Designing an antibody Fv against a Xanthomonas oryzae glycosyltransferase family 2 protein

Target sequence: MDRPRILHCITVYNGRAFVPPAIESALRLDQQEAQIDVLVLDDASPEPGWSEELSAFCKERGVMYYCTPRNLGIPRNVSLGMLTAVKRGYDYVVISNSDVLYPET

Starting Fv, with heavy chain (HC) and light chain (LC) each numbered sequentially: VH: EVQLQQSGAELVRAGSSVKMSCKASGYDDEFININWVKQRPGQGLEWIGYIFTEFGDTKYNEKFKGKTTLTVDKSSSTAYMQLRSLTSEDSAVYFCARNDPFTSQNGFDYWGQGTTLTVSS VL: DISMTQGTSSLSARLGDRVTISCRASQDIKNFLNWYQQKPDGTVSLLIYYANKLHSGVPSRFSGSGSGTDYSLTISTLEQEDIATYFCQQDYSYPWTFGGGTKLEIK

The two are predicted to dock like this:
């Protein structure tokens, strides 16, 4: 039987200082007992060039990335994360904002 | 797998509007972006914009923002593009093409067959 | 806007030849570069994404290379069915933009 599939959604609005560490912390989570996919939900961050920079950062690390075409707010991005987990057959969803750091093990 | 079926050729008068369609079918037709691309005869391709089918959220190339309106009917999995105030510069083949919103930078992996628009004076 | 330049608009080659098509971006696009094939009947399909990733179902004779501002599409052994126009496209920064195309013919 396959390991349970977890979708870990990280919501982003600007946060250049906090977002990369949060993503890398999420990627370090132990996957022996679960398959974890990371999805970054960028709520149309207004900082010039940041969304392009962030999408490249995610691409290099195998992290899924979606930038809304305009600011839709945290509740809408949380709803998108939950709906994505249901529609794509994940067993669990974790939703966090970009200022959370995880233990390495 | 997604298939995109576009509406038939259109011949319309300058100054009028036209609305063309792109019907998505196949697996996972709910969480996709439908992009629209213009190709004039003997010319390259221009990206017009996309619509995210789940929520109807749109993004436009600024060049087309006053010219075009993108909509979707989620119940029929059909995206629409309306072009207004038509001129001869709008005569072109228009493609719809999809990408996955979460791997949106993996190119347009499915394309419709194109809709030819001819604008007459 | 990022402009994409394909310096050759038309190219003739023989069956079996190795063919290379060039594409240049006006700025670094971080390998966010796709290649499309448009057959003479007008149908368009994806060949390569992210500079060098082969799309599912595309023959292995197609490959992509390059980085920064300079990218290439290579057909290792040209076949009759490869008669088409080839477009590069950047998806790094909006608006997404295409090159002018390179029409490939058999001589």
């Amino acid at each position: 039987m396959d390991r349970p599939r977890i979708l870990h959604c990280i919501t982003v609005y600007n946060g250049r200082a906090f977002v990369p560490p949060a993503i890398e912390s999420a990627l370090r989570l132990d996957q022996q007992e679960a398959q974890i996919d990371v999805l970054v939900l960028d709520d149309a961050s207004p900082e010039p060039g940041w969304s392009e920079e962030l999408s490249a950062f995610c691409k290099e690390r195998g992290v899924m990335y979606y930038c809304t075409p305009r600011n839709l707010g945290i509740p809408r991005n949380v709803s998108l994360g939950m709906l994505t987990a249901v529609k794509r057959g994940y067993d669990y969803v974790v939703i966090s904002n970009s200022d959370v750091l995880y233990p390495e093990t | 797998e997604v298939q995109l079926q576009q509406s038939g050729a259109e011949l319309v008068r300058a100054g009028s509007s036209v609305k063309m369609s792109c019907k998505a079918s196949g697996y996972d037709d709910e969480f996709i972006n439908i992009n629209w691309v213009k190709q004039r005869p003997g010319q390259g391709l221009e990206w017009i914009g996309y619509i995210f089918t789940e929520f109807g959220d749109t993004k436009y190339n600024e060049k087309f923002k006053g010219k075009t309106t993108l909509t979707v009917d989620k119940s029929s999995s059909t995206a629409y593009m309306q072009l207004r105030s038509l001129t001869s510069e709008d005569s072109a083949v228009y493609f719809c093409a999809r990408n996955d919103p979460f791997t949106s930078q993996n190119g347009f992996d499915y394309w419709g067959q194109g809709t030819t628009l001819t604008v007459s004076s | 806007d990022i402009s994409m330049t394909q310096g050759t608009s038309s190219l003739s080659a023989r069956l079996g030849d190795r063919v290379t098509i060039s594409c240049r971006a006006s700025q670094d696009i971080k390998n966010f570069l796709n290649w499309y094939q448009q057959k003479p009947d007008g149908t368009v399909s994806l060949l390569i994404y992210y500079a060098n990733k082969l799309h599912s179902g595309v023959p292995s004779r197609f490959s992509g290379s390059g980085s920064g501002t300079d990218y290439s599409l290579t057909i290792s052994t040209l076949e009759q069915e490869d008669i088409a126009t080839y477009f590069c496209q950047q998806d790094y920064s909006y608006p997404w933009t295409f090159g002018g195309g390179t029409k490939l013919e058999i001589k």

All structures and binding effects described here are computed, not measured.

Round 1. With HC F55Y, the binder is predicted to rank alongside the baseline, which is the starting Fv. Either ring packs against target R76 and L80 from CDR-H2, and the added hydroxyl finds no new partner. The baseline keeps phenylalanine.

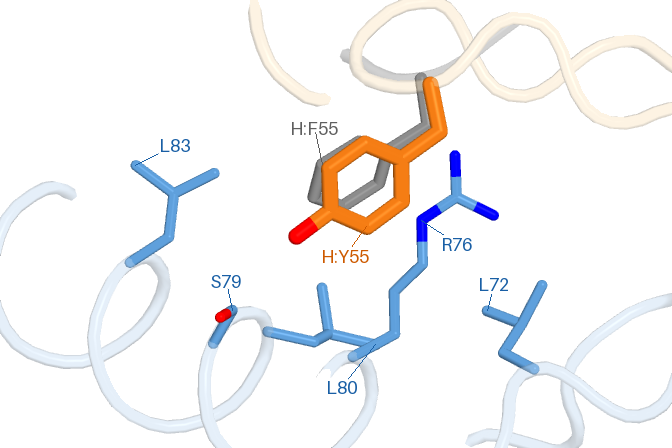
HC F55Y beside target R76, L80 and L83, with the old side chain gray, the new one orange and the target's residues blue. Each close-up shows one of several predicted models, with close polar atoms joined by dashes; the text goes by what most predictions agree on, which may be fewer bonds.

Round 2. HC E30D is predicted to make the binder tighter than the baseline. The CDR-H1 glutamate both lies against target K87 and forms a salt bridge with it, while aspartate keeps only the bridge. HC D57 also loses its bridge to target R70, so the contacts don't explain the gain. The change is carried forward.

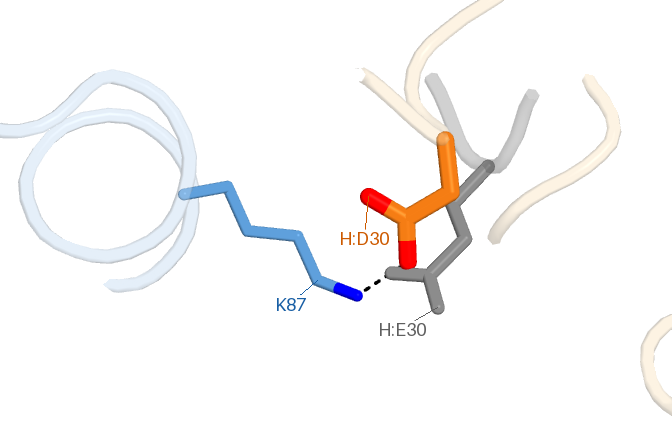
HC E30D near target K87.

Round 3. With HC D30M/F55P and LC S93L, the modelled association with the target deteriorates sharply, and no reliable pose emerges. The changes remove the acid paired with target K87, the ring against target R76, L80 and L83, and the CDR-L3 hydroxyl that hydrogen-bonds to target E52. Any of these could matter, and all three changes are dropped.

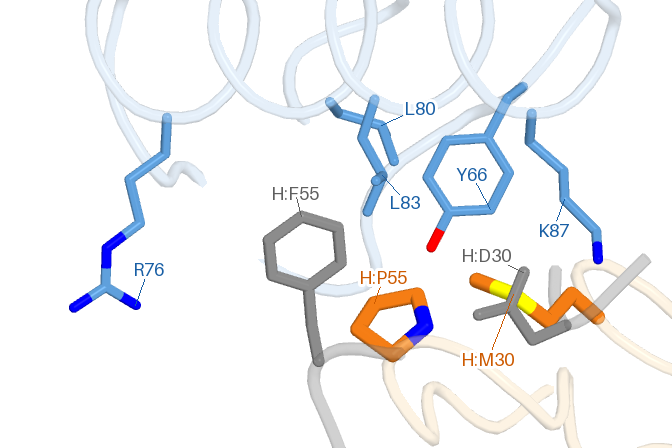
HC F55P and D30M with target Y66, R76, L80, L83 and K87.

Round 4. With HC S104K, the binder is predicted to rank above the baseline. The CDR-H3 serine has no lasting contact with the target. Lysine forms a salt bridge with target D37, makes a backbone hydrogen bond to target K59 and packs against target M64. Its length and charge probably let it reach an acid that serine cannot. Among other shifts, HC D57 regains target R70 and HC F55 picks up target L72, while HC F102 leaves target M64. This becomes the baseline.

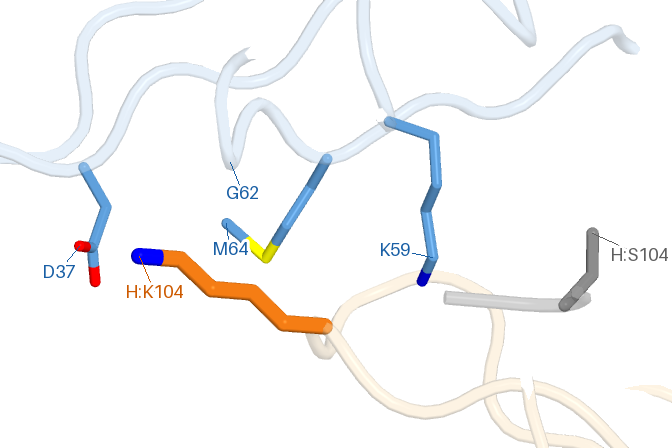
HC S104K with target D37, K59, G62 and M64, the old binder laid onto the new pose.

Round 5. HC Q105Y is expected to make the binder much looser. Glutamine only grazes target K59, and tyrosine finds no stable partner. Next door, HC K104 loses its backbone hydrogen bond to target K59, and HC D30 loses its bridge to target K87. The bulky ring may disturb how CDR-H3 sits, which would explain why so lightly engaged a position matters. Glutamine stays.

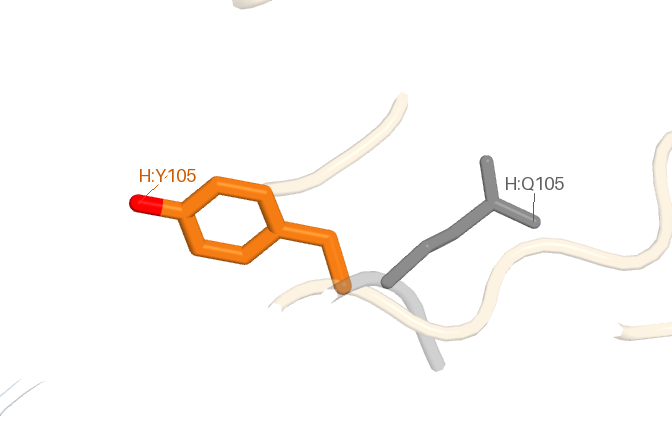
HC Q105Y, with no target residue close enough to be drawn.

Round 6. With HC D100I, the predicted association weakens. The CDR-H3 aspartate forms a salt bridge with target R88, which isoleucine merely brushes. HC D30 switches from target K87 to R88, but that apparently doesn't make up for putting a hydrocarbon beside the arginine. The change is discarded.

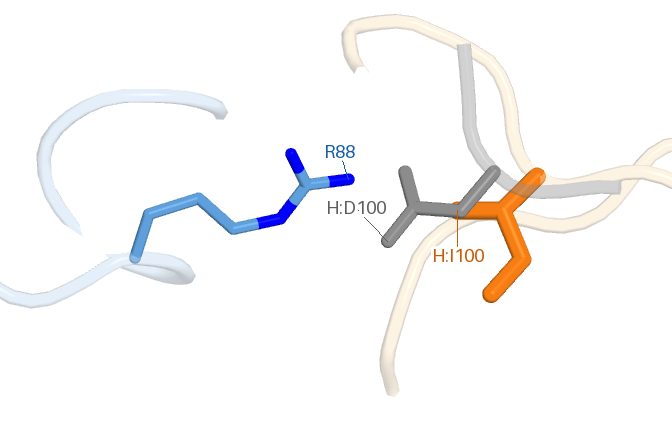
HC D100I near target R88.

Round 7. With LC Y50R, the binder is predicted to rank below the baseline. The CDR-L2 tyrosine lies against target K59. Arginine does too, and adds a hydrogen bond to that residue's backbone, but HC K104 loses its own bond to target K59 and HC F55 slips off target L72 and L80. A neutral ring may suit the lysine better than another positive charge does. Tyrosine stays.

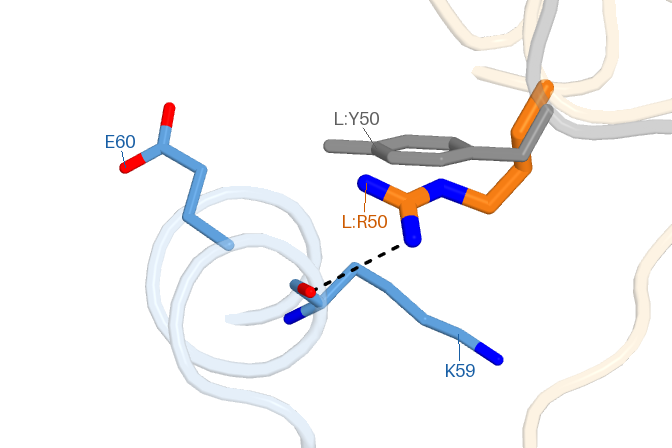
LC Y50R with target K59 and E60.

Round 8. HC F102R with LC F32V/Y50F is predicted to loosen binding greatly. HC F102 sits in a largely hydrophobic patch of target L39, Y66, L80 and T84. Arginine keeps only T84 from that patch and, despite a backbone hydrogen bond to target R88, brings like charges together. In CDR-L1, LC V32 holds target A56 and K59 but loses S55, while LC F50 keeps target K59 and adds E60. The arginine is the likeliest culprit, though it isn't tested alone. None is kept.

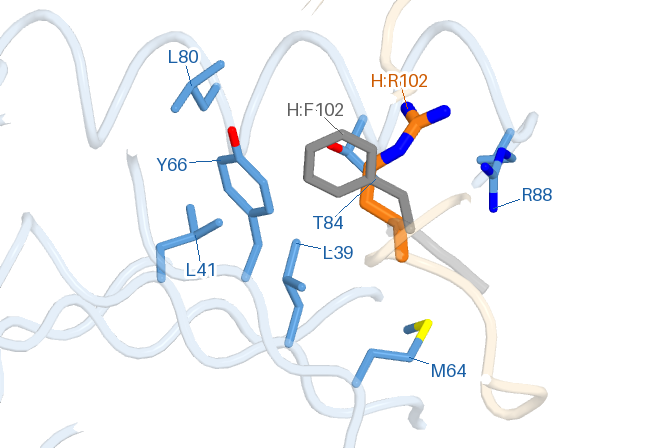
HC F102R with target L39, Y66, L80, T84 and R88.

Round 9. With HC F52W, the computed association gets much worse. The CDR-H2 phenylalanine touches target L80, and tryptophan extends this to target Y66, T68, P69 and L72. However, HC F55 loses its hold on target L72, R76 and L80. The larger ring seems to gain its contacts by crowding out its neighbor, so phenylalanine stays.

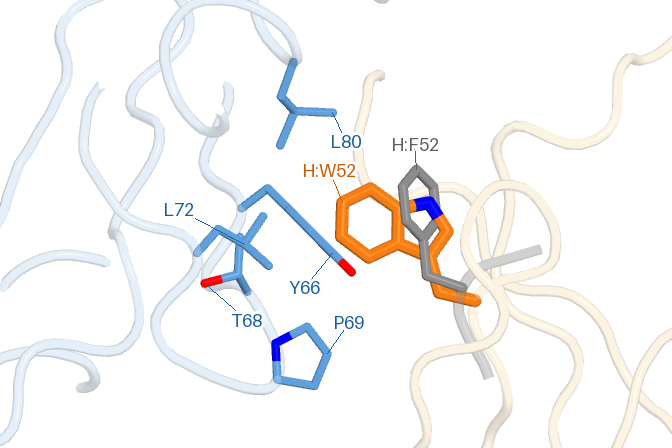
HC F52W among target Y66, T68, P69, L72 and L80.

Round 10. With HC N33L/E54L/P101L, the binder is predicted to rank far below the baseline and has no dependable pose. In the baseline, HC N33 skims target Y66, HC E54 skims target L83 and K87, and HC P101 packs against target Y66. Losing the proline's rigidity in CDR-H3 could be responsible, as could the added bulk, but the effects can't be separated. All are dropped.

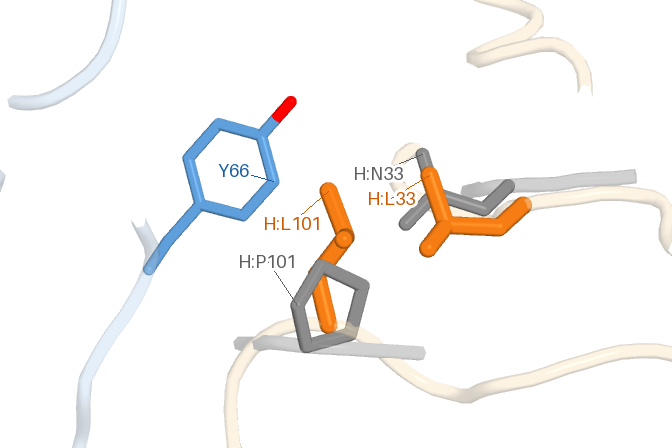
HC P101L and N33L near target Y66.

Round 11. HC E54D is predicted to leave the binder neither tighter nor looser. The shorter CDR-H2 acid still brushes target L83 and gives up only a faint contact with target K87, so there is probably little at stake. The baseline keeps glutamate.

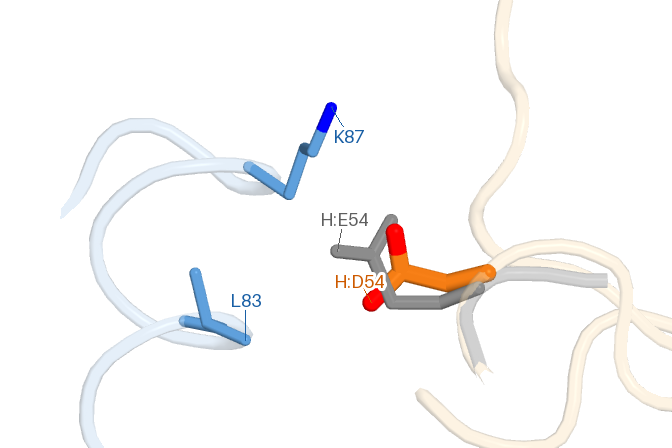
HC E54D near target L83 and K87.

Round 12. With HC F31L/N33S and LC K30R, the modelled association improves. In CDR-H1, leucine keeps the phenylalanine's packing on target L83, T84 and K87 and its backbone hydrogen bond to target R88, while trading packing on target L80 for R88. HC S33 gives up a marginal contact with target Y66, which HC F52 now packs against. In CDR-L1, arginine still touches target A56 and adds a salt bridge to target E60, although HC D30 loses its bridge to target K87. The new charge pair and the repacking may both help, but no single change can take the credit. All three enter the baseline.

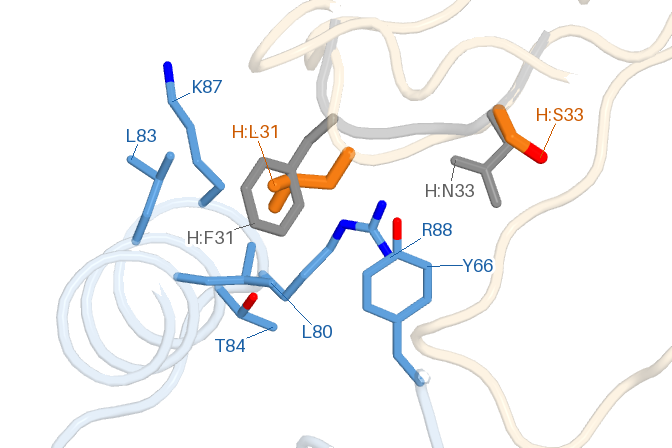
HC F31L and N33S with target Y66, L80, L83, T84, K87 and R88.

Round 13. With HC D100E, the binder is predicted to rank below the baseline. The salt bridge to target R88 survives, but HC K104 loses target D37 and HC F52 loses target Y66. The longer acid may have to shift CDR-H3 to keep its partner. Taken with round 6, this suggests that both charge and length matter here. Aspartate stays.

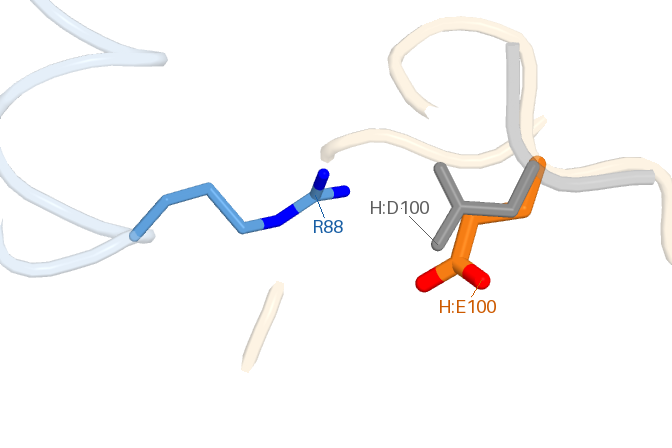
HC D100E near target R88.

Round 14. HC P101G is expected to make the binder far looser. Proline packs against target Y66, whereas glycine makes only glancing contact with target Y65 and Y66. HC D57 gains a hydrogen bond to target Y66 but loses its bridge to R70, and HC L31 comes off target L83. Glycine probably costs both a packing surface and loop stiffness, which also fits the leucine result in round 10. Proline stays.

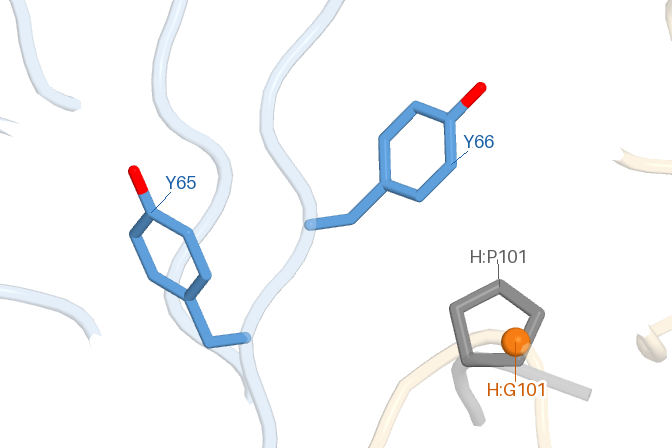
HC P101G near target Y65 and Y66.

Round 15. With HC Y50L/K59M/K104D, the predicted association deteriorates. HC Y50 lightly touches target residues Y66 to P69, and HC K59 rests on target P69, but neither replacement holds a contact. HC D104 only grazes target K59, losing the lysine's salt bridge to target D37 and its hydrogen bonds to target K59 and G62. The charge reversal is a plausible cause given round 4, though the other changes may contribute. None is kept.

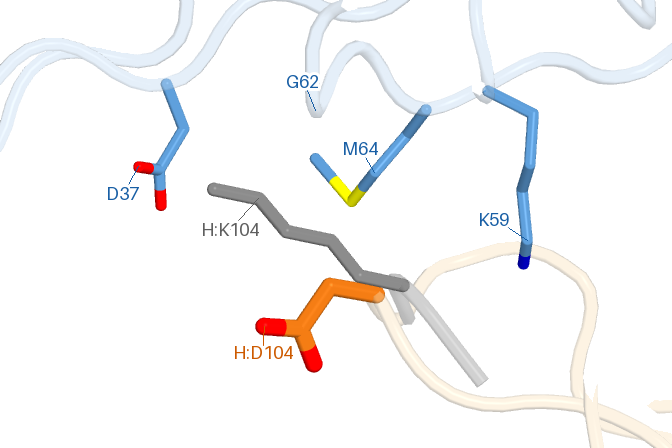
HC K104D with target D37, K59, G62 and M64.

The best design overall is the round 12 baseline, carrying HC E30D/F31L/N33S/S104K and LC K30R. It has a confidently modelled interface and is predicted to bind far better than the starting Fv.

Final sequence: VH: EVQLQQSGAELVRAGSSVKMSCKASGYDDDLISINWVKQRPGQGLEWIGYIFTEFGDTKYNEKFKGKTTLTVDKSSSTAYMQLRSLTSEDSAVYFCARNDPFTKQNGFDYWGQGTTLTVSS VL: DISMTQGTSSLSARLGDRVTISCRASQDIRNFLNWYQQKPDGTVSLLIYYANKLHSGVPSRFSGSGSGTDYSLTISTLEQEDIATYFCQQDYSYPWTFGGGTKLEIK

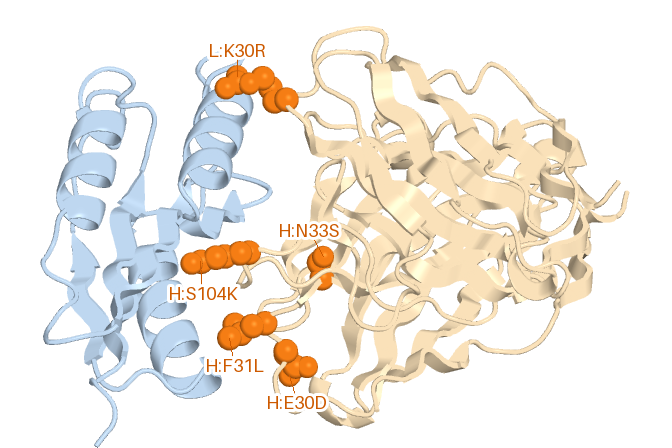
The final complex, with the target pale blue, the binder pale orange and the side chains that differ from the start as orange spheres.

For this target, the predictions favor a closely fitted hydrophobic center. That means proline at HC 101 against target Y66, phenylalanine at HC 102 in the patch around target L39, and phenylalanine at HC 52 on target Y66 and L80. HC 55 takes either phenylalanine or tyrosine against target R76 and L80, and leucine at HC 31 covers target L83 and T84.

Around that center, they favor complementary charges, most clearly lysine at HC 104 for target D37 and aspartate at HC 100 for target R88. Aspartate also beats glutamate at HC 30, for unclear reasons. The final model pairs HC D57 with target R70 and R76, HC D29 with target R88, and LC R30 with target E60, though none is tested alone. LC F32 and Y50 lie against target K59, and LC Y92 and S93 meet target E52.

The predictions argue against larger rings at HC 52 and 105, glycine at HC 101, a longer or nonpolar side chain at HC 100, and arginine at LC 50 or, less certainly, HC 102. A residue that gains contacts can still lower predicted affinity when its neighbors lose theirs.